# Reading an antibody interface on HPr, one mutant at a time

The target was HPr from Clostridiaceae, a small phosphocarrier protein of the bacterial sugar phosphotransferase system. The binder was an antibody Fv.

Target sequence: MIRKEFVIRNELGLHSRAAALFVKTTNKFMSDIFIERQDEKVNAKSIMGIMALGISKNSKITIVIDGPDEMEAIKALEKVINEDLLNL

Starting Fv: VH: EVQLLESGPELVRLGASVKVSCKASGYTFTNNVDYWVKQSHGKSLEWIGYIITKFRSASYNQKFKGKATLTVDKSSSTAFMHLNSLTSEDSAVYYCARASKDLITGSYKFYWGQGTSVTVSS VL: DIVMTQAAPSVPVTPGESVSISCRSSKSLDGELWISKLYWFLQRPGQSPQLLIYRASNRQSGVPDRFSGSGSGTAFTLRISKVEAEDVGVYYCMQYLSRENTFGGGTKLDVK

A model of the two together, with the target as the first chain:
């Protein structure tokens, strides 16, 4: 199991096309993936769940990953958050 | 329908190496984990390791690090287990198994090969 | 490593009776996700293992509903209601919470 904290830096946060790209990425993996924010936890593979968290620019979130491909999943999510979302 | 076909029985000498193959046929899901399991005669199942076909990323039971090497050939849909420096303790049936998650239903599919008997002659 | 213990190496049963098979882990299998990472497998004599239960309680497709899994944390149970002669074999629990997966020692169901 992996827990890692991120700060969301892209203008859209996790809304609109940014949320769609994020969820497309999380759904590539067999591992269970969750986002925690301020004691709320949602399934990171559910676009409706993620958008309900209201994650805006500069939000601090924790991603929890648990499964056989968790190391590959965290690397992909690091790239999405720190690179791909910034280039939308 | 997915089938896993393992290579046939192996009789090998002490200190030699063996390579067991596991070929998948039929429809496969995009997210797969290929497990390798050892069963000595009359004993419990023992996990050797797994490999994630998509990433070629392997994880091993500590007891099998240095003994077993897991690889995949994506073009032939075949997973391989290589065992080196064989001893009599390596005589066992070796299974491959594939865990796949159905992305539509979320249910798990778990398929097993027929087993490969490896006999190490002293 | 997470140690998986099946305390009973064998359980005798008469066809038509119900039986429970226990499995315990040295560490909680739920972690922080509330999803128990536990498989149950059946290995019939001379056959490869087959999956019965995943996530401690979810039946694999095609598994009869007389098989049910329960439990969480460190204690898990496989229940077989109305045992049939075909249910003979060895039942294994396996944890997949850690990347180094481990099996229990197995419990043989000895059907008369």
């Amino acid at each position: 199991m992996i827990r890692k904290e991120f700060v969301i830096r892209n203008e859209l946060g996790l809304h609109s096309r940014a949320a769609a790209l994020f969820v497309k990425t999380t759904n590539k993996f067999m591992s269970d993936i969750f986002i925690e924010r301020q004691d709320e936890k949602v399934n990171a593979k559910s676009i409706m769940g993620i958008m309900a968290l209201g994650i805006s620019k500069n939000s601090k979130i924790t991603i929890v990953i648990d499964g056989p491909d968790e190391m590959e999943a965290i690397k992909a999510l690091e790239k999405v958050i720190n690179e791909d979302l910034l280039n939308l | 329908e997915v089938q896993l076909l393992e290579s046939g029985p192996e009789l090998v000498r002490l200190g030699a190496s063996v390579k067991v193959s596991c070929k998948a046929s039929g429809y496969t899901f995009t997210n797969n984990v290929d497990y390798w399991v050892k069963q000595s005669h009359g004993k419990s199942l023992e996990w050797i390791g797994y490999i994630i076909t998509k990433f070629r990323s392997a994880s091993y039971n500590q007891k099998f690090k240095g003994k077993a090497t897991l690889t995949v050939d994506k073009s032939s849909s075949t997973a391989f287990m290589h065992l080196n420096s064989l001893t009599s303790e390596d005589s066992a049936v070796y299974y491959c198994a594939r865990a796949s998650k159905d992305l539509i239903t979320g249910s798990y599919k778990f398929y097993w090969g027929q087993g490969t008997s490896v006999t190490v002659s002293s | 490593d997470i140690v998986m213990t099946q305390a009973a190496p064998s359980v005798p049963v008469t066809p038509g009776e119900s039986v429970s098979i226990s499995c315990r882990s040295s560490k909680s299998l739920d972690g922080e996700l509330w999803i128990s990472k536990l498989y149950w497998f059946l290995q019939r004599p001379g056959q490869s293992p087959q999956l019965l239960i995943y996530r401690a309680s979810n039946r694999q497709s095609g598994v009869p509903d007389r098989f049910s899994g329960s439990g969480s944390g460190t204690a898990f149970t496989l229940r077989i209601s109305k045992v049939e002669a075909e249910d003979v074999g060895v039942y294994y629990c396996m944890q997949y919470l850690s990347r180094e997966n481990t099996f229990g020692g197995g419990t043989k169901l000895d059907v008369k």

The site ran from HPr's exposed loop residues Met30 and Pro68 to a helix carrying Glu70 and Glu72, and across a sheet face bearing Asp32, Phe34 and Glu36. Numbering is sequential along each chain, not by an antibody scheme. However plausible they look, all structures and binding effects here were computed, not measured.

## 1. Heavy-chain Y50S/Y108N

The binder with heavy-chain Y50S/Y108N was predicted to underperform the running best, still the starting Fv. Heavy-chain Tyr50 had rested against HPr's Pro68 and hydrogen-bonded to its backbone, while Tyr108 only grazed the target's Met30. Serine is probably too short to do the tyrosine's job, but the mutant could not be placed reliably and was dropped.

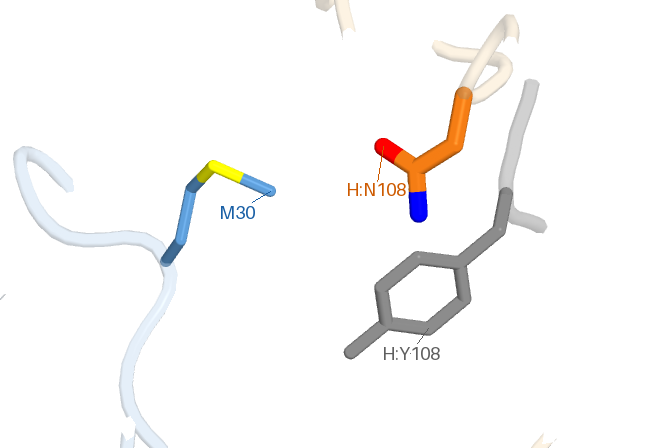
Heavy-chain Y108N near HPr's Met30, overlaid on the earlier pose, with the old side chain gray, the new one orange and target residues blue. Dashes in these pictures mark polar contacts in a single prediction; the discussion ignores those that don't recur across predictions.

## 2. Heavy-chain K101Y, light-chain E32T

With heavy-chain K101Y and light-chain E32T, modelled binding improved over the running best. Heavy-chain Lys101 had sat near HPr's Lys45, and tyrosine swapped that like-charge pairing for contact with Met30, whose flexible sulfur-bearing side chain suits aromatic rings.

Light-chain Thr32 kept contact with the target's Met1, lost the salt bridge to Arg3, escaped the like charge of Glu36 and hydrogen-bonded to Lys41 through its backbone. Both replacements were kept, their shares of the gain unknown.

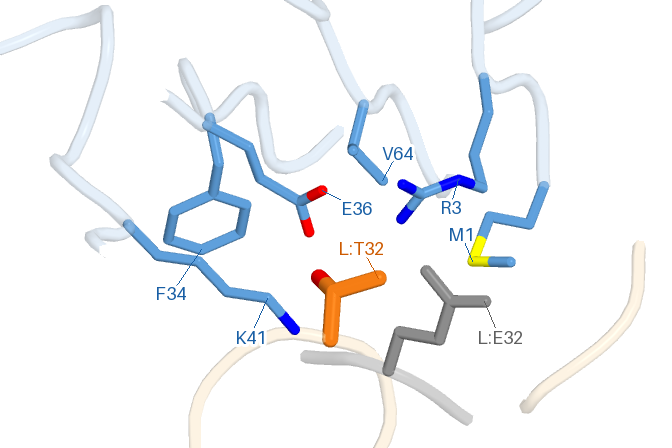
Light-chain E32T among HPr's Met1, Arg3, Phe34, Glu36, Lys41 and Val64.

## 3. Heavy-chain Y101F, light-chain G31Y/Y96K/R99V

Carrying heavy-chain Y101F and light-chain G31Y/Y96K/R99V, the Fv was predicted to be a far weaker binder than the running best. Heavy-chain Tyr101 had touched HPr's Met30, light-chain Tyr96 its Pro68 and light-chain Arg99 its Glu70, while Gly31 had no lasting partner. Losing a ring beside proline and a positive charge beside glutamate could both have hurt, but no trustworthy complex emerged to check this. Nothing was kept.

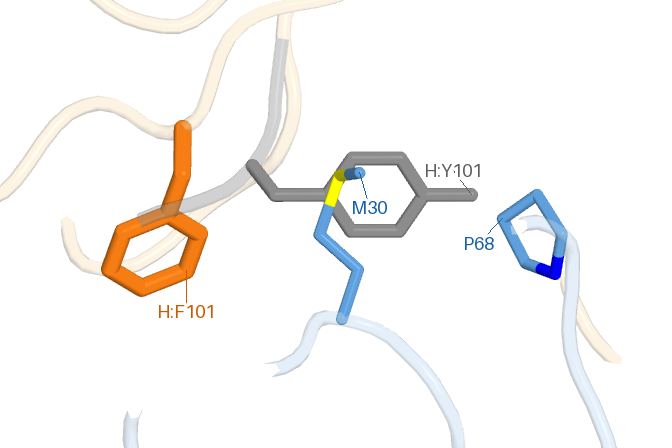
Heavy-chain Y101F overlaid on the earlier pose, with HPr's Met30 and Pro68.

## 4. Heavy-chain N31Y/S57G

Against the running best, heavy-chain N31Y/S57G lost heavily on predicted binding. Asn31 had lain against HPr's Met30, and Ser57 had hydrogen-bonded to its Glu72. Glycine has no hydroxyl to offer that carboxylate, and tyrosine may have fitted poorly at 31. With the docking uncertain, both ideas stayed guesses, and the pair was discarded.

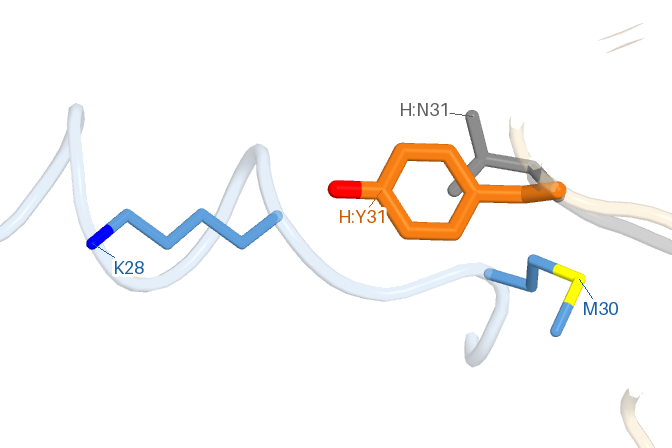
Heavy-chain N31Y overlaid on the earlier pose, beside HPr's Lys28 and Met30.

## 5. Light-chain L33F/R99I

Were the binder to take on light-chain L33F/R99I, the expected result would be a large loss of binding. Leu33 had leaned on HPr's Phe34 and Arg99 on its Glu70, and the mutant found no convincing orientation. This was another failure with a hydrophobic residue at 99, hinting that the acidic helix preferred arginine, though Phe33 could have contributed. Neither was retained.

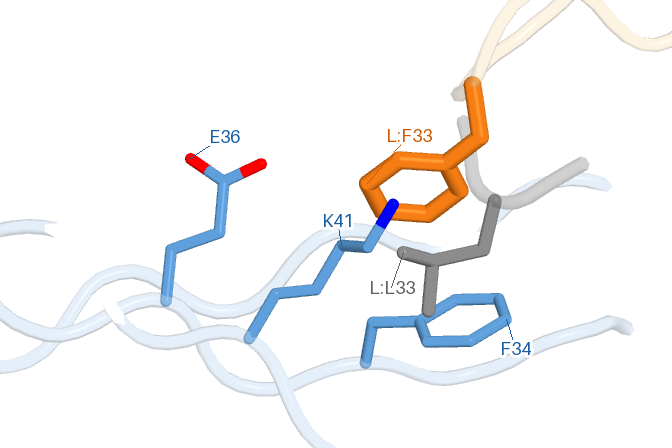
Light-chain L33F with HPr's Phe34, Glu36 and Lys41.

## 6. Heavy-chain Y108F, light-chain S98G

The mutant with heavy-chain Y108F and light-chain S98G outbound the running best in the prediction and replaced it. Heavy-chain 108 had no persistent contact with either ring. Light-chain Ser98 had none either, whereas Gly98 brushed HPr's Asp66, Gly67 and Pro68. Elsewhere, heavy-chain Leu103 reached the target's Phe29 and light-chain Arg99 reached Met71. Removing a side chain may have let CDR-L3 settle closer, but neither replacement was tested alone.

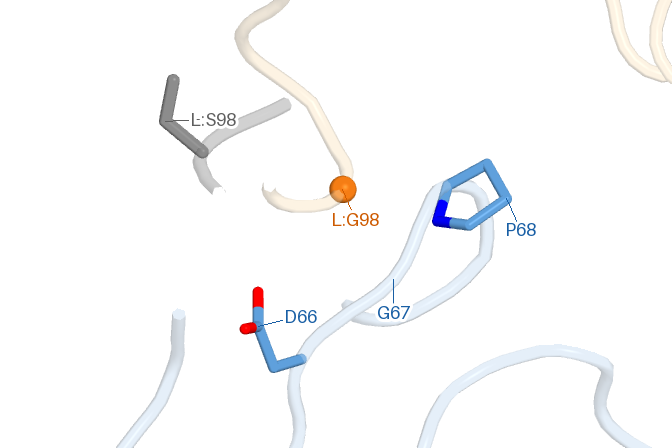
Light-chain S98G beside HPr's Asp66, Gly67 and Pro68, with the old binder overlaid on the new pose.

## 7. Heavy-chain I52L/S57T, light-chain L33Y/Y96W

With heavy-chain I52L/S57T and light-chain L33Y/Y96W, computed binding rose above the running best, and all were carried forward. The heavy-chain changes preserved their contacts: Leu52 still met HPr's Pro68 and Asp69, and Thr57 still hydrogen-bonded to Glu72. Nearby Phe55 lost touch with the target's Asp69.

Light-chain Tyr33 extended from HPr's Phe34 to Glu36 and Lys41, and Ile35 also reached Phe34. Light-chain Trp96 sat against Pro68, which tyrosine had only skimmed. Broader aromatic coverage was a plausible, unisolated source of the gain.

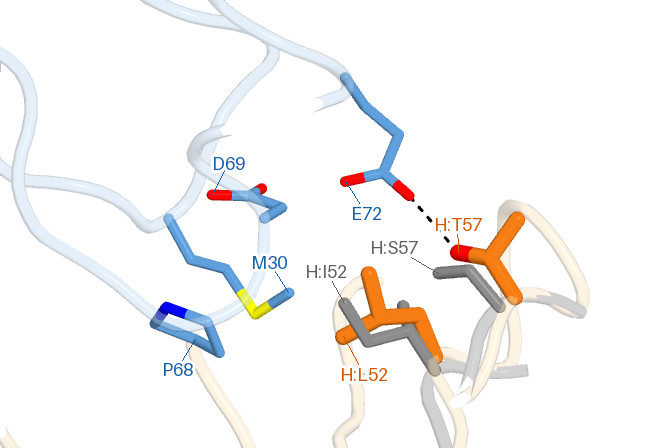
Heavy-chain I52L/S57T with HPr's Met30, Pro68, Asp69 and Glu72.

## 8. Heavy-chain Y50T/L103P, light-chain G31I/G98P

Carrying heavy-chain Y50T/L103P and light-chain G31I/G98P, the Fv was probably a much weaker binder than the running best. It had no dependable modelled placement and was rejected.

Heavy-chain Tyr50 had held HPr's Pro68, and Leu103 had covered Lys28 through Met30. Light-chain Gly31 had skimmed the target's Met1 and Asp66, and Gly98 by then made a backbone hydrogen bond to Asp66. Proline restricts the backbone and lacks an amide hydrogen, so it may have disturbed either CDR3, quite apart from the missing tyrosine.

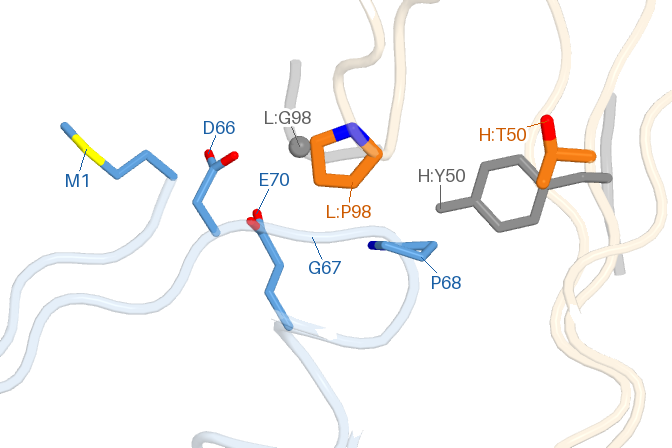
Light-chain G98P and heavy-chain Y50T near HPr's Met1, Asp66, Gly67, Pro68 and Glu70.

## 9. Heavy-chain N31R/K54R/S100V, light-chain T32E

Against the running best, heavy-chain N31R/K54R/S100V with light-chain T32E likely won on binding, and the set was adopted. Heavy-chain Arg31 kept the contact with HPr's Met30 and added a hydrogen bond to the Asn27 backbone, a good use of a long donor. Arg54 retained lysine's bond to the target's Lys28 backbone, though close to that residue's positive charge. Position 100 stayed out of contact.

Light-chain Glu32 gave up threonine's contacts with HPr's Phe34 and Val64, recovering the Arg3 salt bridge along with the awkward proximity to Glu36. Heavy-chain Phe108 gained the target's Met30 and Pro68, and Leu52 gained Glu72. Meanwhile heavy-chain Leu103 left Lys28 and Met30, and light-chain Ile35 left Phe34. No single replacement could claim the credit.

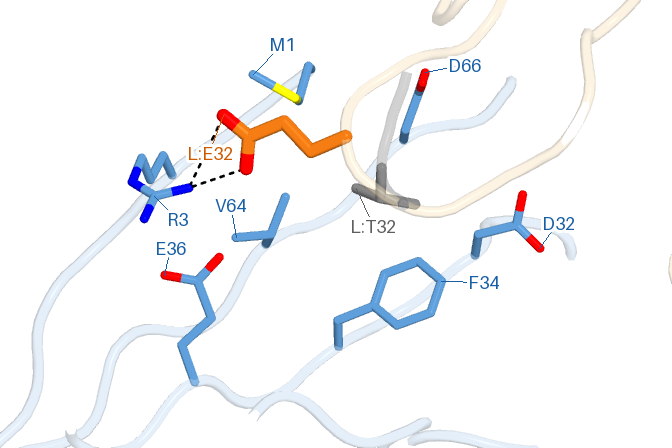
Light-chain T32E among HPr's Met1, Arg3, Asp32, Phe34, Glu36, Val64 and Asp66.

## 10. Heavy-chain Y50V

Were the binder to take on heavy-chain Y50V, the predicted result would be a steep drop in binding. Valine lost both the ring contact with HPr's Pro68 and the bond to its backbone. Light-chain Arg99 shifted from the target's Glu70 and Met71 to bond with that backbone and form a salt bridge with Glu72, while heavy-chain Leu52 lost Glu72.

Those new interactions did not compensate. This lone replacement showed that Tyr50 mattered in the model, presumably for supplying a ring and a hydroxyl together, and the tyrosine stayed.

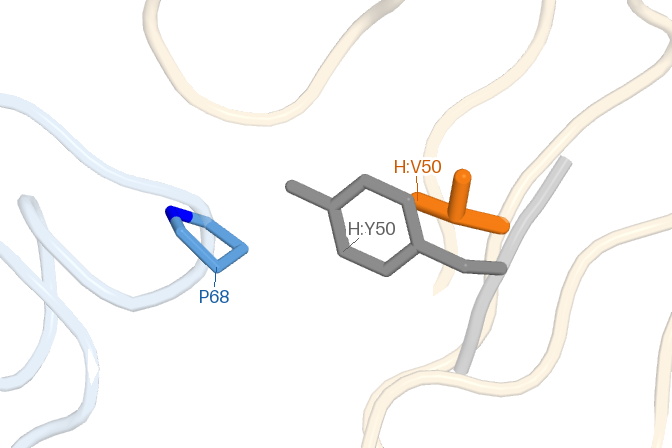
Heavy-chain Y50V beside HPr's Pro68.

## 11. Heavy-chain N32R/L52Y, light-chain E32Q/G98S

The binder with heavy-chain N32R/L52Y and light-chain E32Q/G98S fell far short of the running best in predicted binding and was set aside. Heavy-chain Asn32 had grazed HPr's Met30, and Leu52 had fitted against Pro68, Asp69 and Glu72. Light-chain Glu32 had paired with the target's Arg3, and Gly98 had bonded to Asp66. Added bulk at heavy-chain 52 or light-chain 98 might have crowded that stretch, but the mutant's structure was too uncertain to tell.

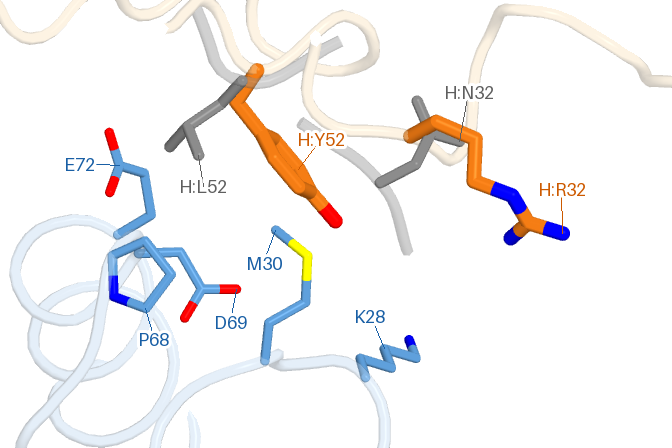
Heavy-chain N32R/L52Y overlaid on the earlier pose, with HPr's Lys28, Met30, Pro68, Asp69 and Glu72.

## 12. Heavy-chain L103M, light-chain Y33K

With heavy-chain L103M and light-chain Y33K, modelled binding held about steady versus the running best, which stayed in place. Heavy-chain Met103 just reached HPr's Asn27, where leucine had no regular partner. Light-chain Lys33 kept the target's Phe34 and Lys41 but lost Val64 and Glu36, trading a hydrogen bond to Glu36 for one to the Lys41 backbone. Light-chain Glu32 gained Phe34 and Lys41, so the loop's new contacts may have offset its losses.

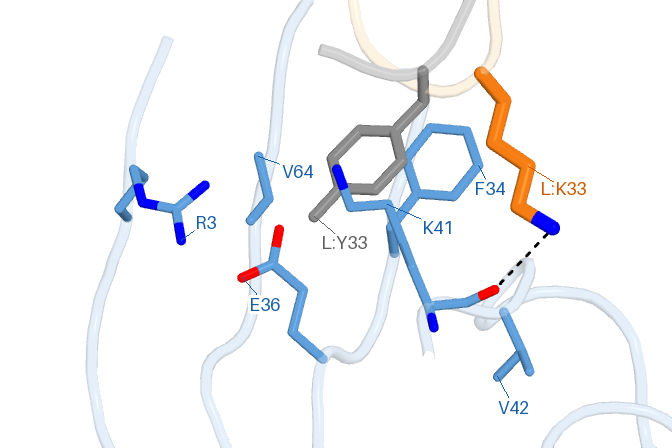
Light-chain Y33K with HPr's Arg3, Phe34, Glu36, Lys41, Val42 and Val64.

## 13. Heavy-chain R31Q/F55K/Y101M, light-chain R55K

Carrying heavy-chain R31Q/F55K/Y101M and light-chain R55K, the Fv was expected to bind far more weakly than the running best. Heavy-chain Arg31 had engaged HPr's Asn27 and Met30, and Phe55 its Phe29 and Glu72. Tyr101 had touched the target's Met30 and hydrogen-bonded to Lys45, while light-chain Arg55 had paired with Asp32. Removing both rings plausibly cost packing, but no credible complex was available to apportion blame. None was kept.

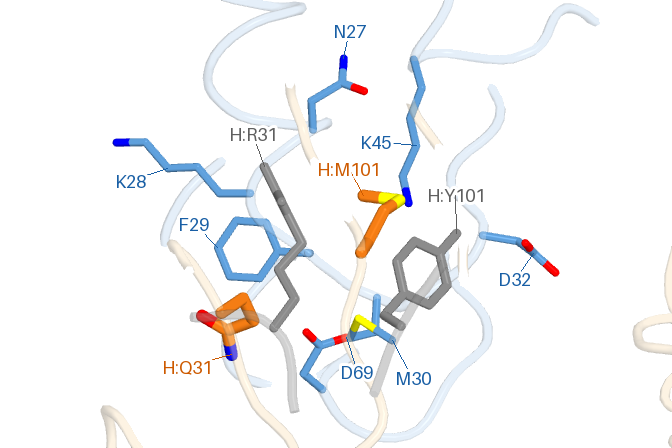
Heavy-chain R31Q/Y101M near HPr's Asn27, Lys28, Phe29, Met30, Asp32, Lys45 and Asp69.

## 14. Heavy-chain V33L

Against the running best, heavy-chain V33L came out ahead on computed binding and was kept. Valine had been touching HPr's Met30, whereas leucine met Pro68, and heavy-chain Arg31 gained contact with the target's Lys28. The gain belonged to this replacement alone, perhaps because the longer side chain filled the space beside the proline better.

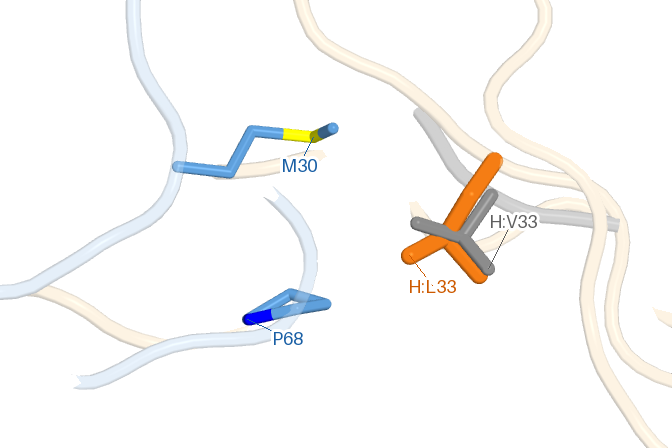
Heavy-chain V33L with HPr's Met30 and Pro68.

## 15. Heavy-chain Y50R/F55A

Were the binder to take on heavy-chain Y50R/F55A, the modelled result would be a severe loss of binding. Arginine can donate hydrogen bonds but probably could not reproduce Tyr50's fit on HPr's Pro68. Alanine removed the ring that had met the target's Phe29 and Glu72. The mutant did not dock convincingly and was dropped.

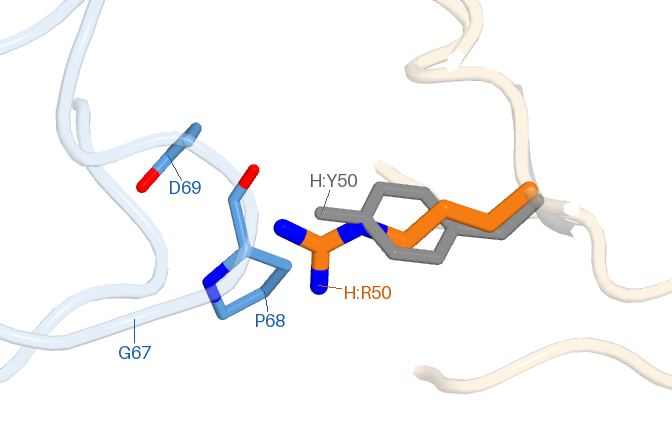
Heavy-chain Y50R overlaid on the earlier pose, beside HPr's Gly67, Pro68 and Asp69.

## 16. Heavy-chain L52S/R54D, light-chain K37N/R99V

The binder with heavy-chain L52S/R54D and light-chain K37N/R99V was predicted to underperform the running best by a wide margin and was rejected. Heavy-chain Leu52 had contacted HPr's Asp69 and Glu72, and Arg54 had sat near Lys28. Light-chain Lys37 had formed salt bridges with the target's Asp32 and Asp66, and Arg99 had lain along Pro68, Glu70 and Met71. No reliable pose remained, but stripping positive charge from this acidic surface may have outweighed any relief near Lys28.

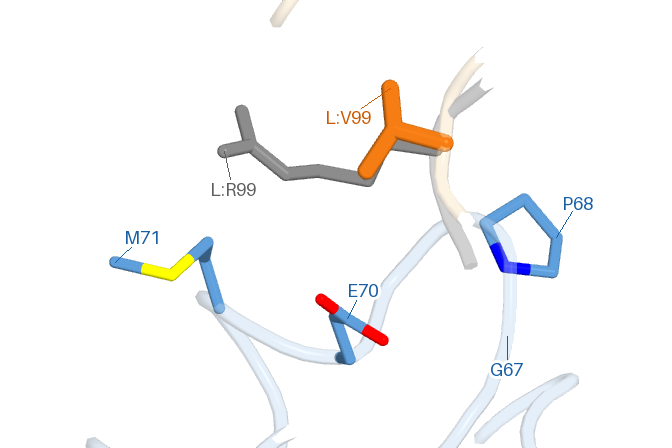
Light-chain R99V overlaid on the earlier pose, with HPr's Gly67, Pro68, Glu70 and Met71.

## What this target wants

The best design overall was mutant 14, with a confidently modelled interface and predicted binding far better than the start. It carried heavy-chain N31R/V33L/I52L/K54R/S57T/S100V/K101Y/Y108F and light-chain L33Y/Y96W/S98G.

Final Fv: VH: EVQLLESGPELVRLGASVKVSCKASGYTFTRNLDYWVKQSHGKSLEWIGYILTRFRTASYNQKFKGKATLTVDKSSSTAFMHLNSLTSEDSAVYYCARAVYDLITGSFKFYWGQGTSVTVSS VL: DIVMTQAAPSVPVTPGESVSISCRSSKSLDGEYWISKLYWFLQRPGQSPQLLIYRASNRQSGVPDRFSGSGSGTAFTLRISKVEAEDVGVYYCMQWLGRENTFGGGTKLDVK

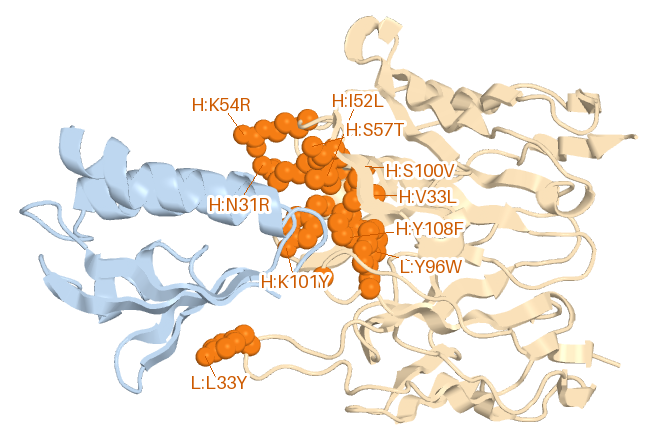
The whole final complex, with HPr pale blue, the Fv pale orange and side chains differing from the start as orange spheres.

The predictions favored a hydrophobic, largely aromatic enclosure for HPr's Pro68 and Met30. Heavy-chain Tyr50 and Leu33 had the most direct support, joined by heavy-chain Tyr101 and Phe108 and light-chain Trp96. Around them, the preferred designs had heavy-chain Arg31 reaching the target's Asn27 backbone, Phe55 against Phe29, and leucine at 52 with a small hydroxyl residue at 57 beside Glu72.

On the light chain, the predictions favored positive Lys37 and Arg55 facing HPr's Asp32, long Arg99 along the acidic helix, and glycine at 98 beside Asp66. Light-chain Trp34 and Tyr33 covered the sheet, although positions 32 and 33 seemed to accept varied chemistry.

The clearest thing to avoid was replacing heavy-chain Tyr50. Hydrophobic residues at light-chain 99, CDR3 prolines and removal of the other rings or the charges facing Asp32 also accompanied predicted losses, but only in combinations, so those warnings were less certain.